The target was a putative ParB-like nuclease from Legionella. Its binding site combined a largely hydrophobic stretch of strand with neighboring loops and helices, and had several charged side chains around it.

Target sequence: MNSKRIDFIGDLLTVRLLPIEVLKPHEKFCPNNFSYWLKQITSMQCWTHPLLVDKNTKVIMDGHHRHQIAQKLGLKYIPCILTSYKNPYIKVYFYKDNSEIDNQLIIKAGQSGKLFDSKSTRHEITINCIPQINVPLTLLQ

Starting sequence of the 63-residue helical minibinder: SQDLERDFQRGNRLLYLVVRLQEKVKNGTASRRDRRALRRAKRQLKRTMRKIGRKEAEKRAAQ

Co-folded model of the target and the binder:
Amino acid sequence: MNSKRIDFIGDLLTVRLLPIEVLKPHEKFCPNNFSYWLKQITSMQCWTHPLLVDKNTKVIMDGHHRHQIAQKLGLKYIPCILTSYKNPYIKVYFYKDNSEIDNQLIIKAGQSGKLFDSKSTRHEITINCIPQINVPLTLLQ
Amino acid sequence: SQDLERDFQRGNRLLYLVVRLQEKVKNGTASRRDRRALRRAKRQLKRTMRKIGRKEAEKRAAQ
């Protein structure tokens, strides 16, 4: 494994706490997963699954429901993984036909606020390395 | 910038320390020293998070 690959994997293992207001959604809210994430967070009183976020623009790649939940709970911070589409382990597809999306369209949507319809995009991390950590909600308030 | 990355690295180390110590408290295995370290780590993490927030806000204002 070369040093560039180690850096990409290292980024996916590293959780950072970001102010909620810097995060920019790229996709409209989808209610299907809201109850699941809300139930998990409130029953454990901790945050377990970090959002996937573009380091340069702070556009949310994955975790729009958790972002909405954090806003509803009045949290100041959210656990995130900061990465980029230059990471070869990150792929993004249209849900409809599983074709690969030009990732510049994701970034433009987040930066412009002209969001994709809900359930339009699916981000995949092609290695099984995403950390689950139990961040107490009191740290996020 | 280099300063922001240092803040993120410090914040990450403090986060994992807080999580580890908090688990000891939940499990009933935390010593008195562990509890003191947990309080200190939480304060240091909050300070670091505020620094990150200010620097991110400054970057947005400079656009």

All structures and binding outcomes here were computed, and none was measured. Each step made one replacement in the binder and was compared with the parent sequence, meaning the best design up to that point.

## Step 1: M49F

Binder M49, on helix 2, rested against target L17 and Y77. The predicted effect of M49F on affinity was detrimental, so methionine stayed. The variant could not be placed reliably on the target, perhaps because a rigid ring fitted poorly where a flexible chain had been.

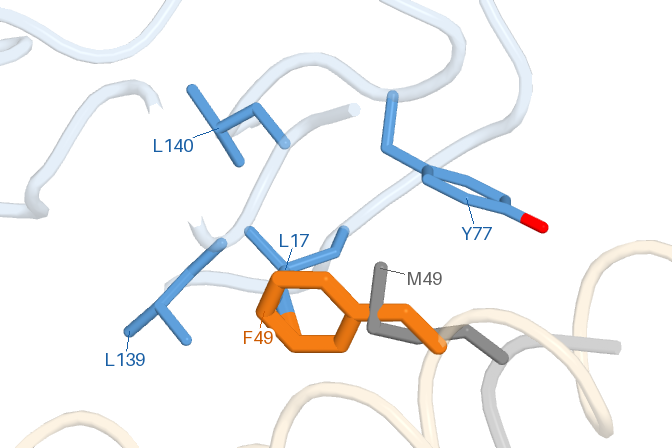
M49F with target L17, Y77, L139 and L140, showing the old side chain in gray, the new one in orange and target residues in blue. Here and below, any dashes link polar atoms that lie close in one sampled model; the discussion ignores those that don't recur across predictions.

## Step 2: L45F

One turn away, binder L45 touched target L17 and L139. Our model suggested that L45F hindered recognition of the target, and it was dropped. No dependable bound structure emerged. Phenylalanine is also hydrophobic, so size or shape was the likelier problem.

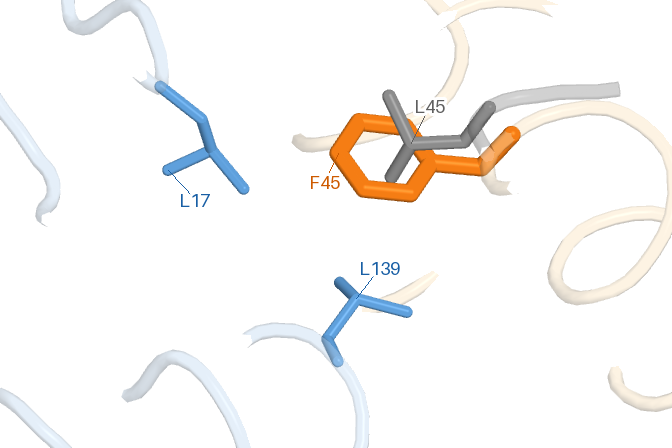
L45F beside target L17 and L139.

## Step 3: F8Y

Binder F8, on helix 1, lay against target R16, L18 and L82. For F8Y, the predicted binding verdict was favorable, and it entered the parent sequence. Tyrosine kept only the L18 contact, but binder I52 now met target P19, and binder E56 met target V22. The added hydroxyl may have shifted how the binder sat, bringing helix 2 closer.

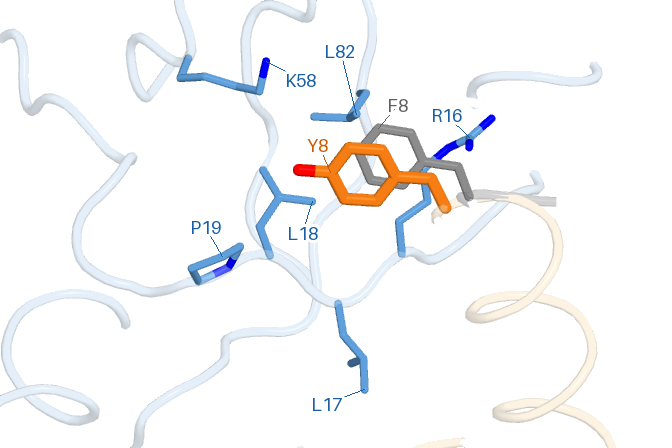
F8Y among target R16, L18, P19 and L82.

## Step 4: E23M

Binder E23, on helix 1, only grazed target N134. Carrying E23M, the binder was predicted to bind like the parent sequence, which stayed unchanged. Methionine made the same glancing contact, suggesting that charge mattered little at this edge.

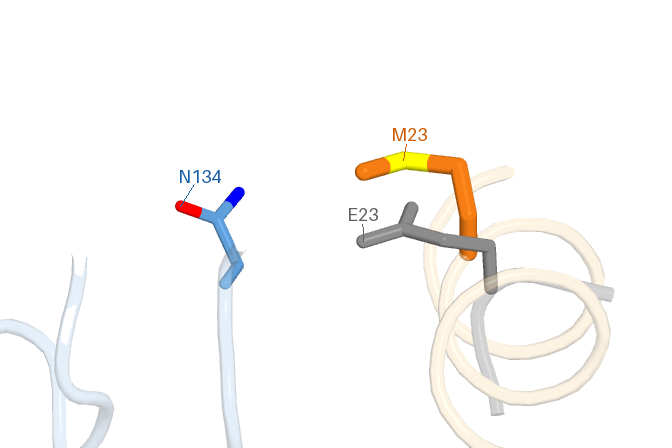
E23M near target N134.

## Step 5: R60W

Binder R60, near the end of helix 2, leaned on target V22. With R60W, the binder was expected to grip the target far worse, so arginine stayed. The modelled complex was too uncertain to read. A bulky indole may have been a poor substitute for a flexible, charged chain in this partly polar area.

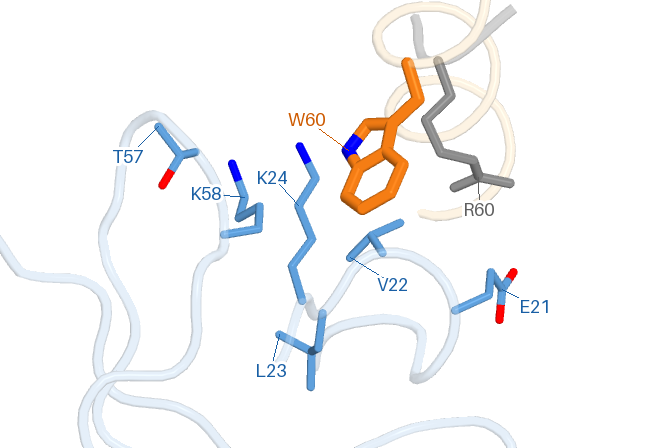
R60W with target E21, V22, K24 and K58.

## Step 6: K46H

Binder K46, on helix 2, hydrogen-bonded to the backbone of target Q141. No effect on affinity was predicted for K46H, and it was not kept. Histidine touched target L139 instead, while binder L15 lost contact with target I133. The hydrogen bond appeared dispensable.

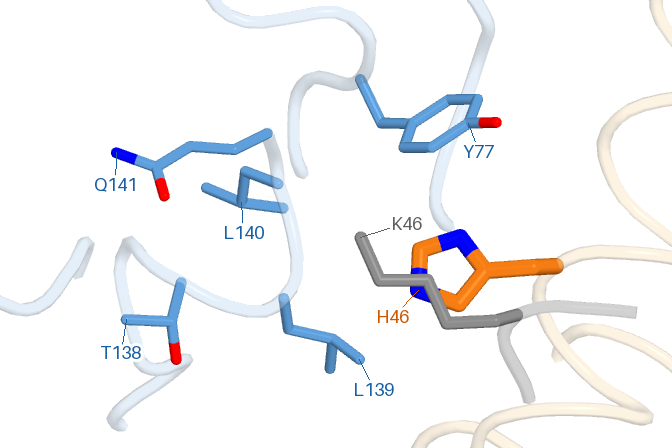
K46H beside target L139 and Q141.

## Step 7: L15K

Binder L15, on helix 1, nestled among target V15, L17, I133 and V135. Our model suggested that L15K severely hindered recognition, and leucine stayed. No trustworthy complex was obtained. Burying a charge among these hydrophobic side chains would probably be costly, since they cannot replace the water it sheds.

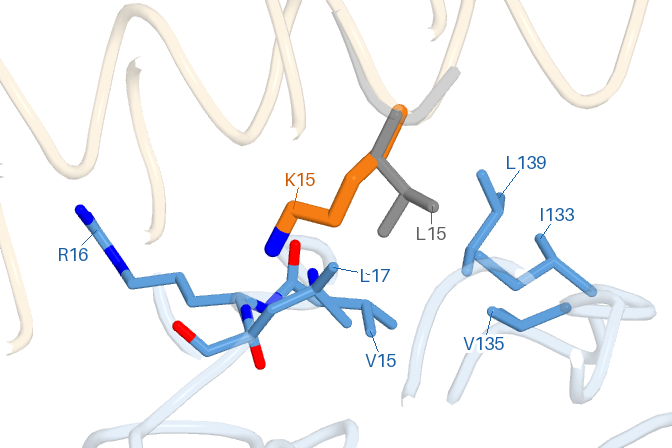
L15K laid onto the parent sequence's pose, with target V15, L17, I133 and V135.

## Step 8: E56F

Binder E56, on helix 2, touched target V22 and formed a salt bridge with target K58. The computed binding verdict on E56F was strongly unfavorable, and it was discarded. The binder's placement became uncertain. Phenylalanine could not form that salt bridge, though its bulk may have mattered as much as the missing charge.

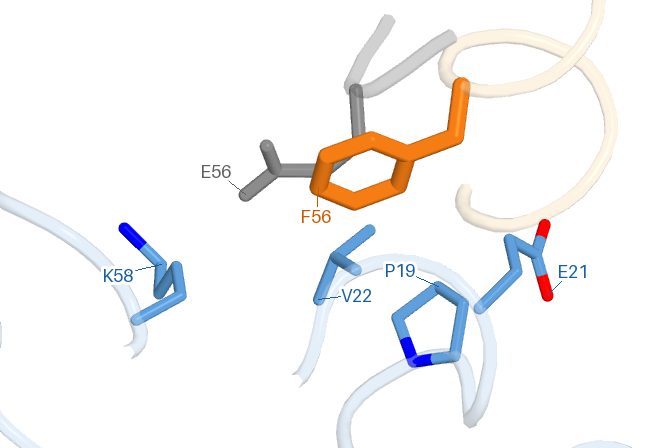
E56F with target P19, E21, V22 and K58.

## Step 9: L15V

L15V shortened the binder side chain that reached target V15, L17, I133 and V135. Carrying it, the binder was predicted to bind far worse than the parent sequence, so leucine remained. There was no reliable structure to inspect, but hydrophobicity alone seemed insufficient. Valine has less reach than leucine and is less comfortable in a helix.

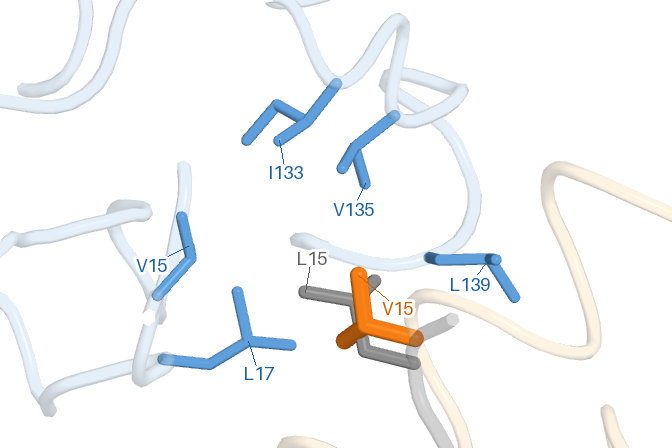
L15V among target V15, L17, I133 and V135.

## Step 10: L45W

L45W replaced the binder leucine lying against target L17 and L139. With it, the binder's predicted grip was much weaker, and it was rejected. The model found no convincing bound arrangement. Tryptophan carried a larger penalty than phenylalanine had, consistent with limited room here.

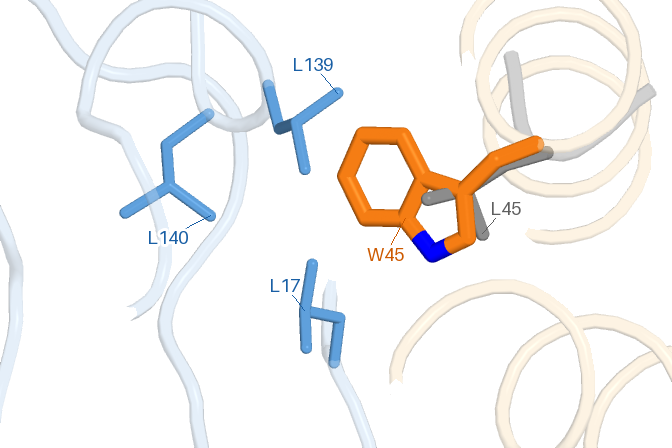
L45W beside target L17, L139 and L140.

## Step 11: I52V

Binder I52, on helix 2, sat against target P19. The predicted effect of I52V on affinity was beneficial, and it joined F8Y in the parent sequence.

Valine still touched P19, and binder R60 gained contact with target E21. Binder N12 and K46 lost their hydrogen bonds to the target backbone at V15 and Q141, respectively, and binder E56 lost its salt bridge to target K58. A smaller side chain may have let the helix settle differently, but the contacts did not clearly explain the gain.

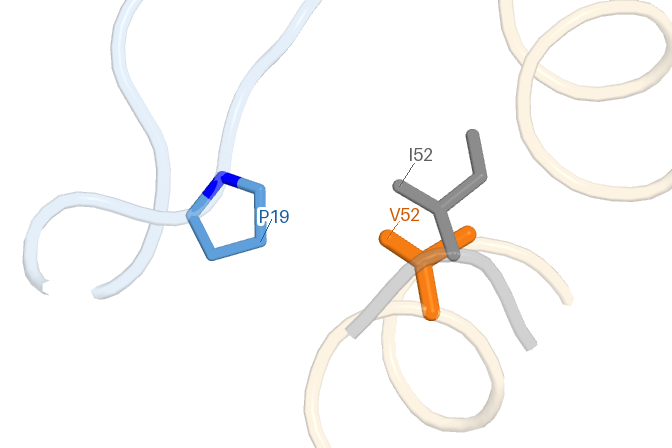
I52V next to target P19.

## Step 12: N12D

Binder N12, on helix 1, lay alongside target R16. Our model suggested that N12D greatly enhanced recognition, and it was carried forward.

Aspartate kept that contact and added a salt bridge to R16. Binder Y8 also gained contact with target R16, and binder K46 with target L139. Meanwhile, binder Y16 lost its packing and hydrogen bond with target V15, and binder L45 parted from target L139. The likeliest source of the gain was a negative charge placed beside arginine with almost no change in shape.

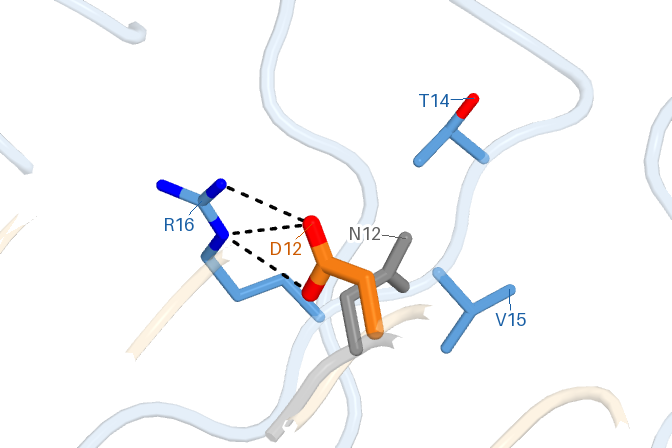
N12D with target T14, V15 and R16.

## Step 13: V18I

Binder V18, on helix 1, just brushed target L139. For V18I, the predicted binding verdict was neutral, so valine stayed. Isoleucine made fuller contact with L139, but extra packing there apparently added little.

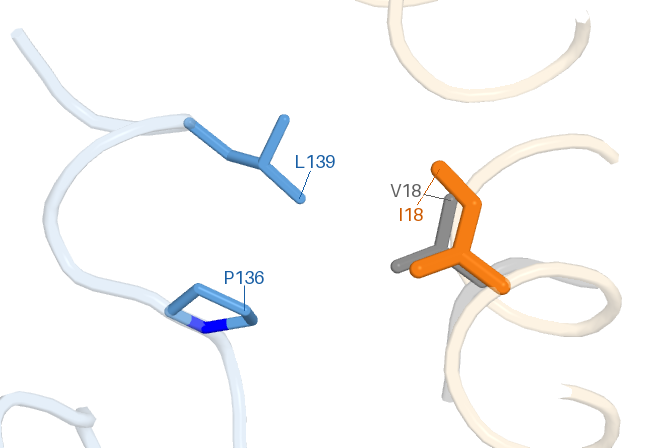
V18I near target P136 and L139.

## Step 14: Y8I

Binder Y8 now spanned target R16, L18 and P19. Carrying Y8I, the binder was expected to bind far worse than the parent sequence, and tyrosine was retained.

Isoleucine scarcely reached target R16, which also lost its salt bridge with binder E5 and its packing with binder D12. The backbone hydrogen bond from binder M49 to target Y77 disappeared too, and new contacts from binder L15, L45 and K46 did not compensate. The broad ring had probably helped seat the surrounding interface.

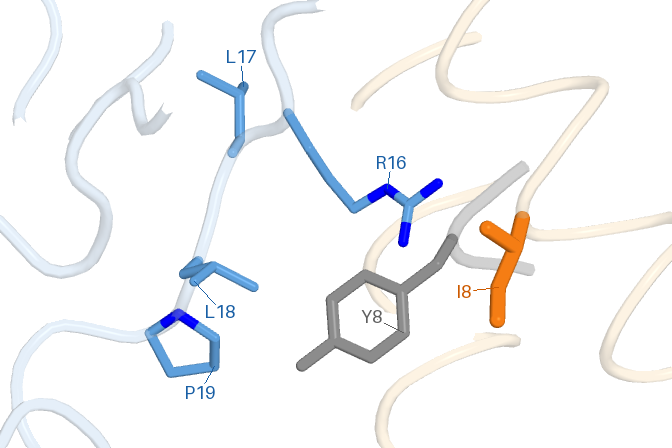
Y8I with target R16, L17, L18 and P19.

## Step 15: R50I

Binder R50, on helix 2, made only marginal contact with target Y77. With R50I, the modelled grip was about the same, and the parent sequence stood. Isoleucine likewise only skimmed Y77, so the position was probably too peripheral to matter.

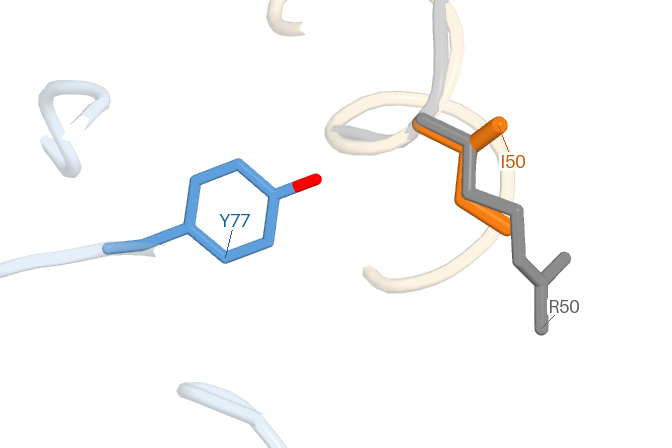
R50I near target Y77.

## Step 16: Y8D

Y8D removed the binder ring that covered target R16, L18 and P19. Its predicted effect on affinity was strongly detrimental, and it was dropped. No credible binding mode remained. As with isoleucine, losing the aromatic surface was the likely cause, and an acid near R16 apparently could not make up for it.

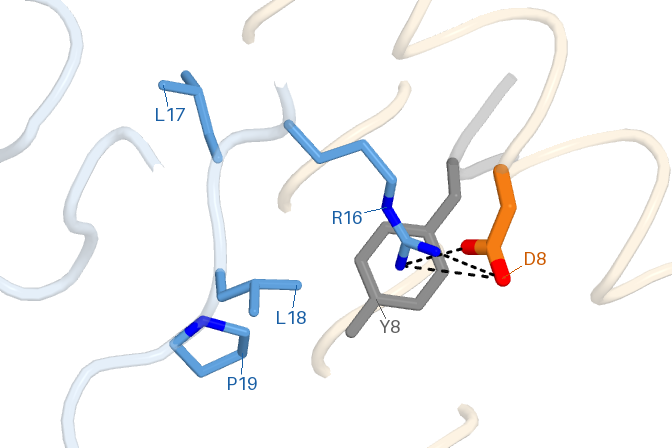
Y8D among target R16, L17, L18 and P19.

## Step 17: K46I

Binder K46 by now rested on target L139. Our model suggested that K46I did not affect recognition, so lysine stayed. Isoleucine kept the same contact. Together with the histidine result, this pointed to a tolerant position.

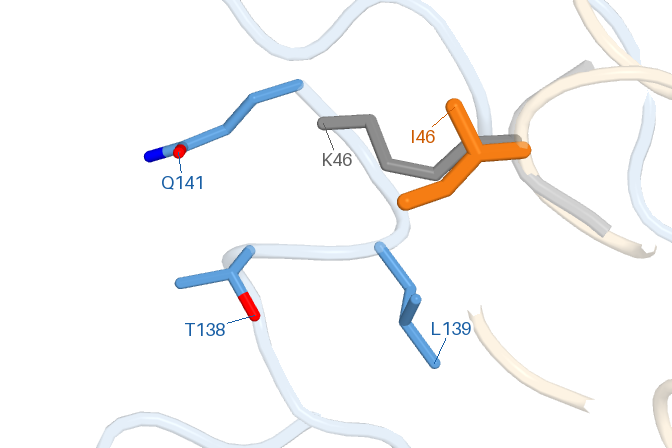
K46I beside target T138, L139 and Q141.

## What the predictions favored

The best design carried F8Y, I52V and N12D. It was predicted to bind far better than the starting sequence, and its interface was modelled with confidence.

Final sequence: SQDLERDYQRGDRLLYLVVRLQEKVKNGTASRRDRRALRRAKRQLKRTMRKVGRKEAEKRAAQ

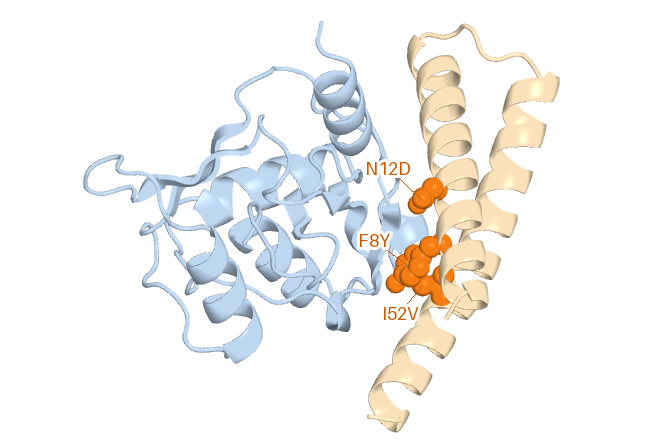
The whole final complex, with the target in pale blue, the binder in pale orange and side chains that differ from the start as orange spheres.

On binder helix 1, the predictions favored an aromatic ring at position 8, preferably tyrosine, over target R16, L18 and P19. They also favored aspartate at 12, which joined binder E5 in pairing with target R16, and leucine at 15 against target V15, L17 and V135.

On helix 2, they favored modestly sized hydrophobic side chains: leucine at 45 and methionine at 49 against target L17, and valine at 52 against target P19. Binder E56 and R60, near target V22 and E21, were preferred to the aromatic residues tried there.

The replacements to avoid, by these predictions, were bulky rings at binder positions 45, 49, 56 and 60, a charged or shorter side chain at 15, and loss of the ring at 8. Binder positions 18, 23, 46 and 50 tolerated the replacements tested but offered no predicted gain.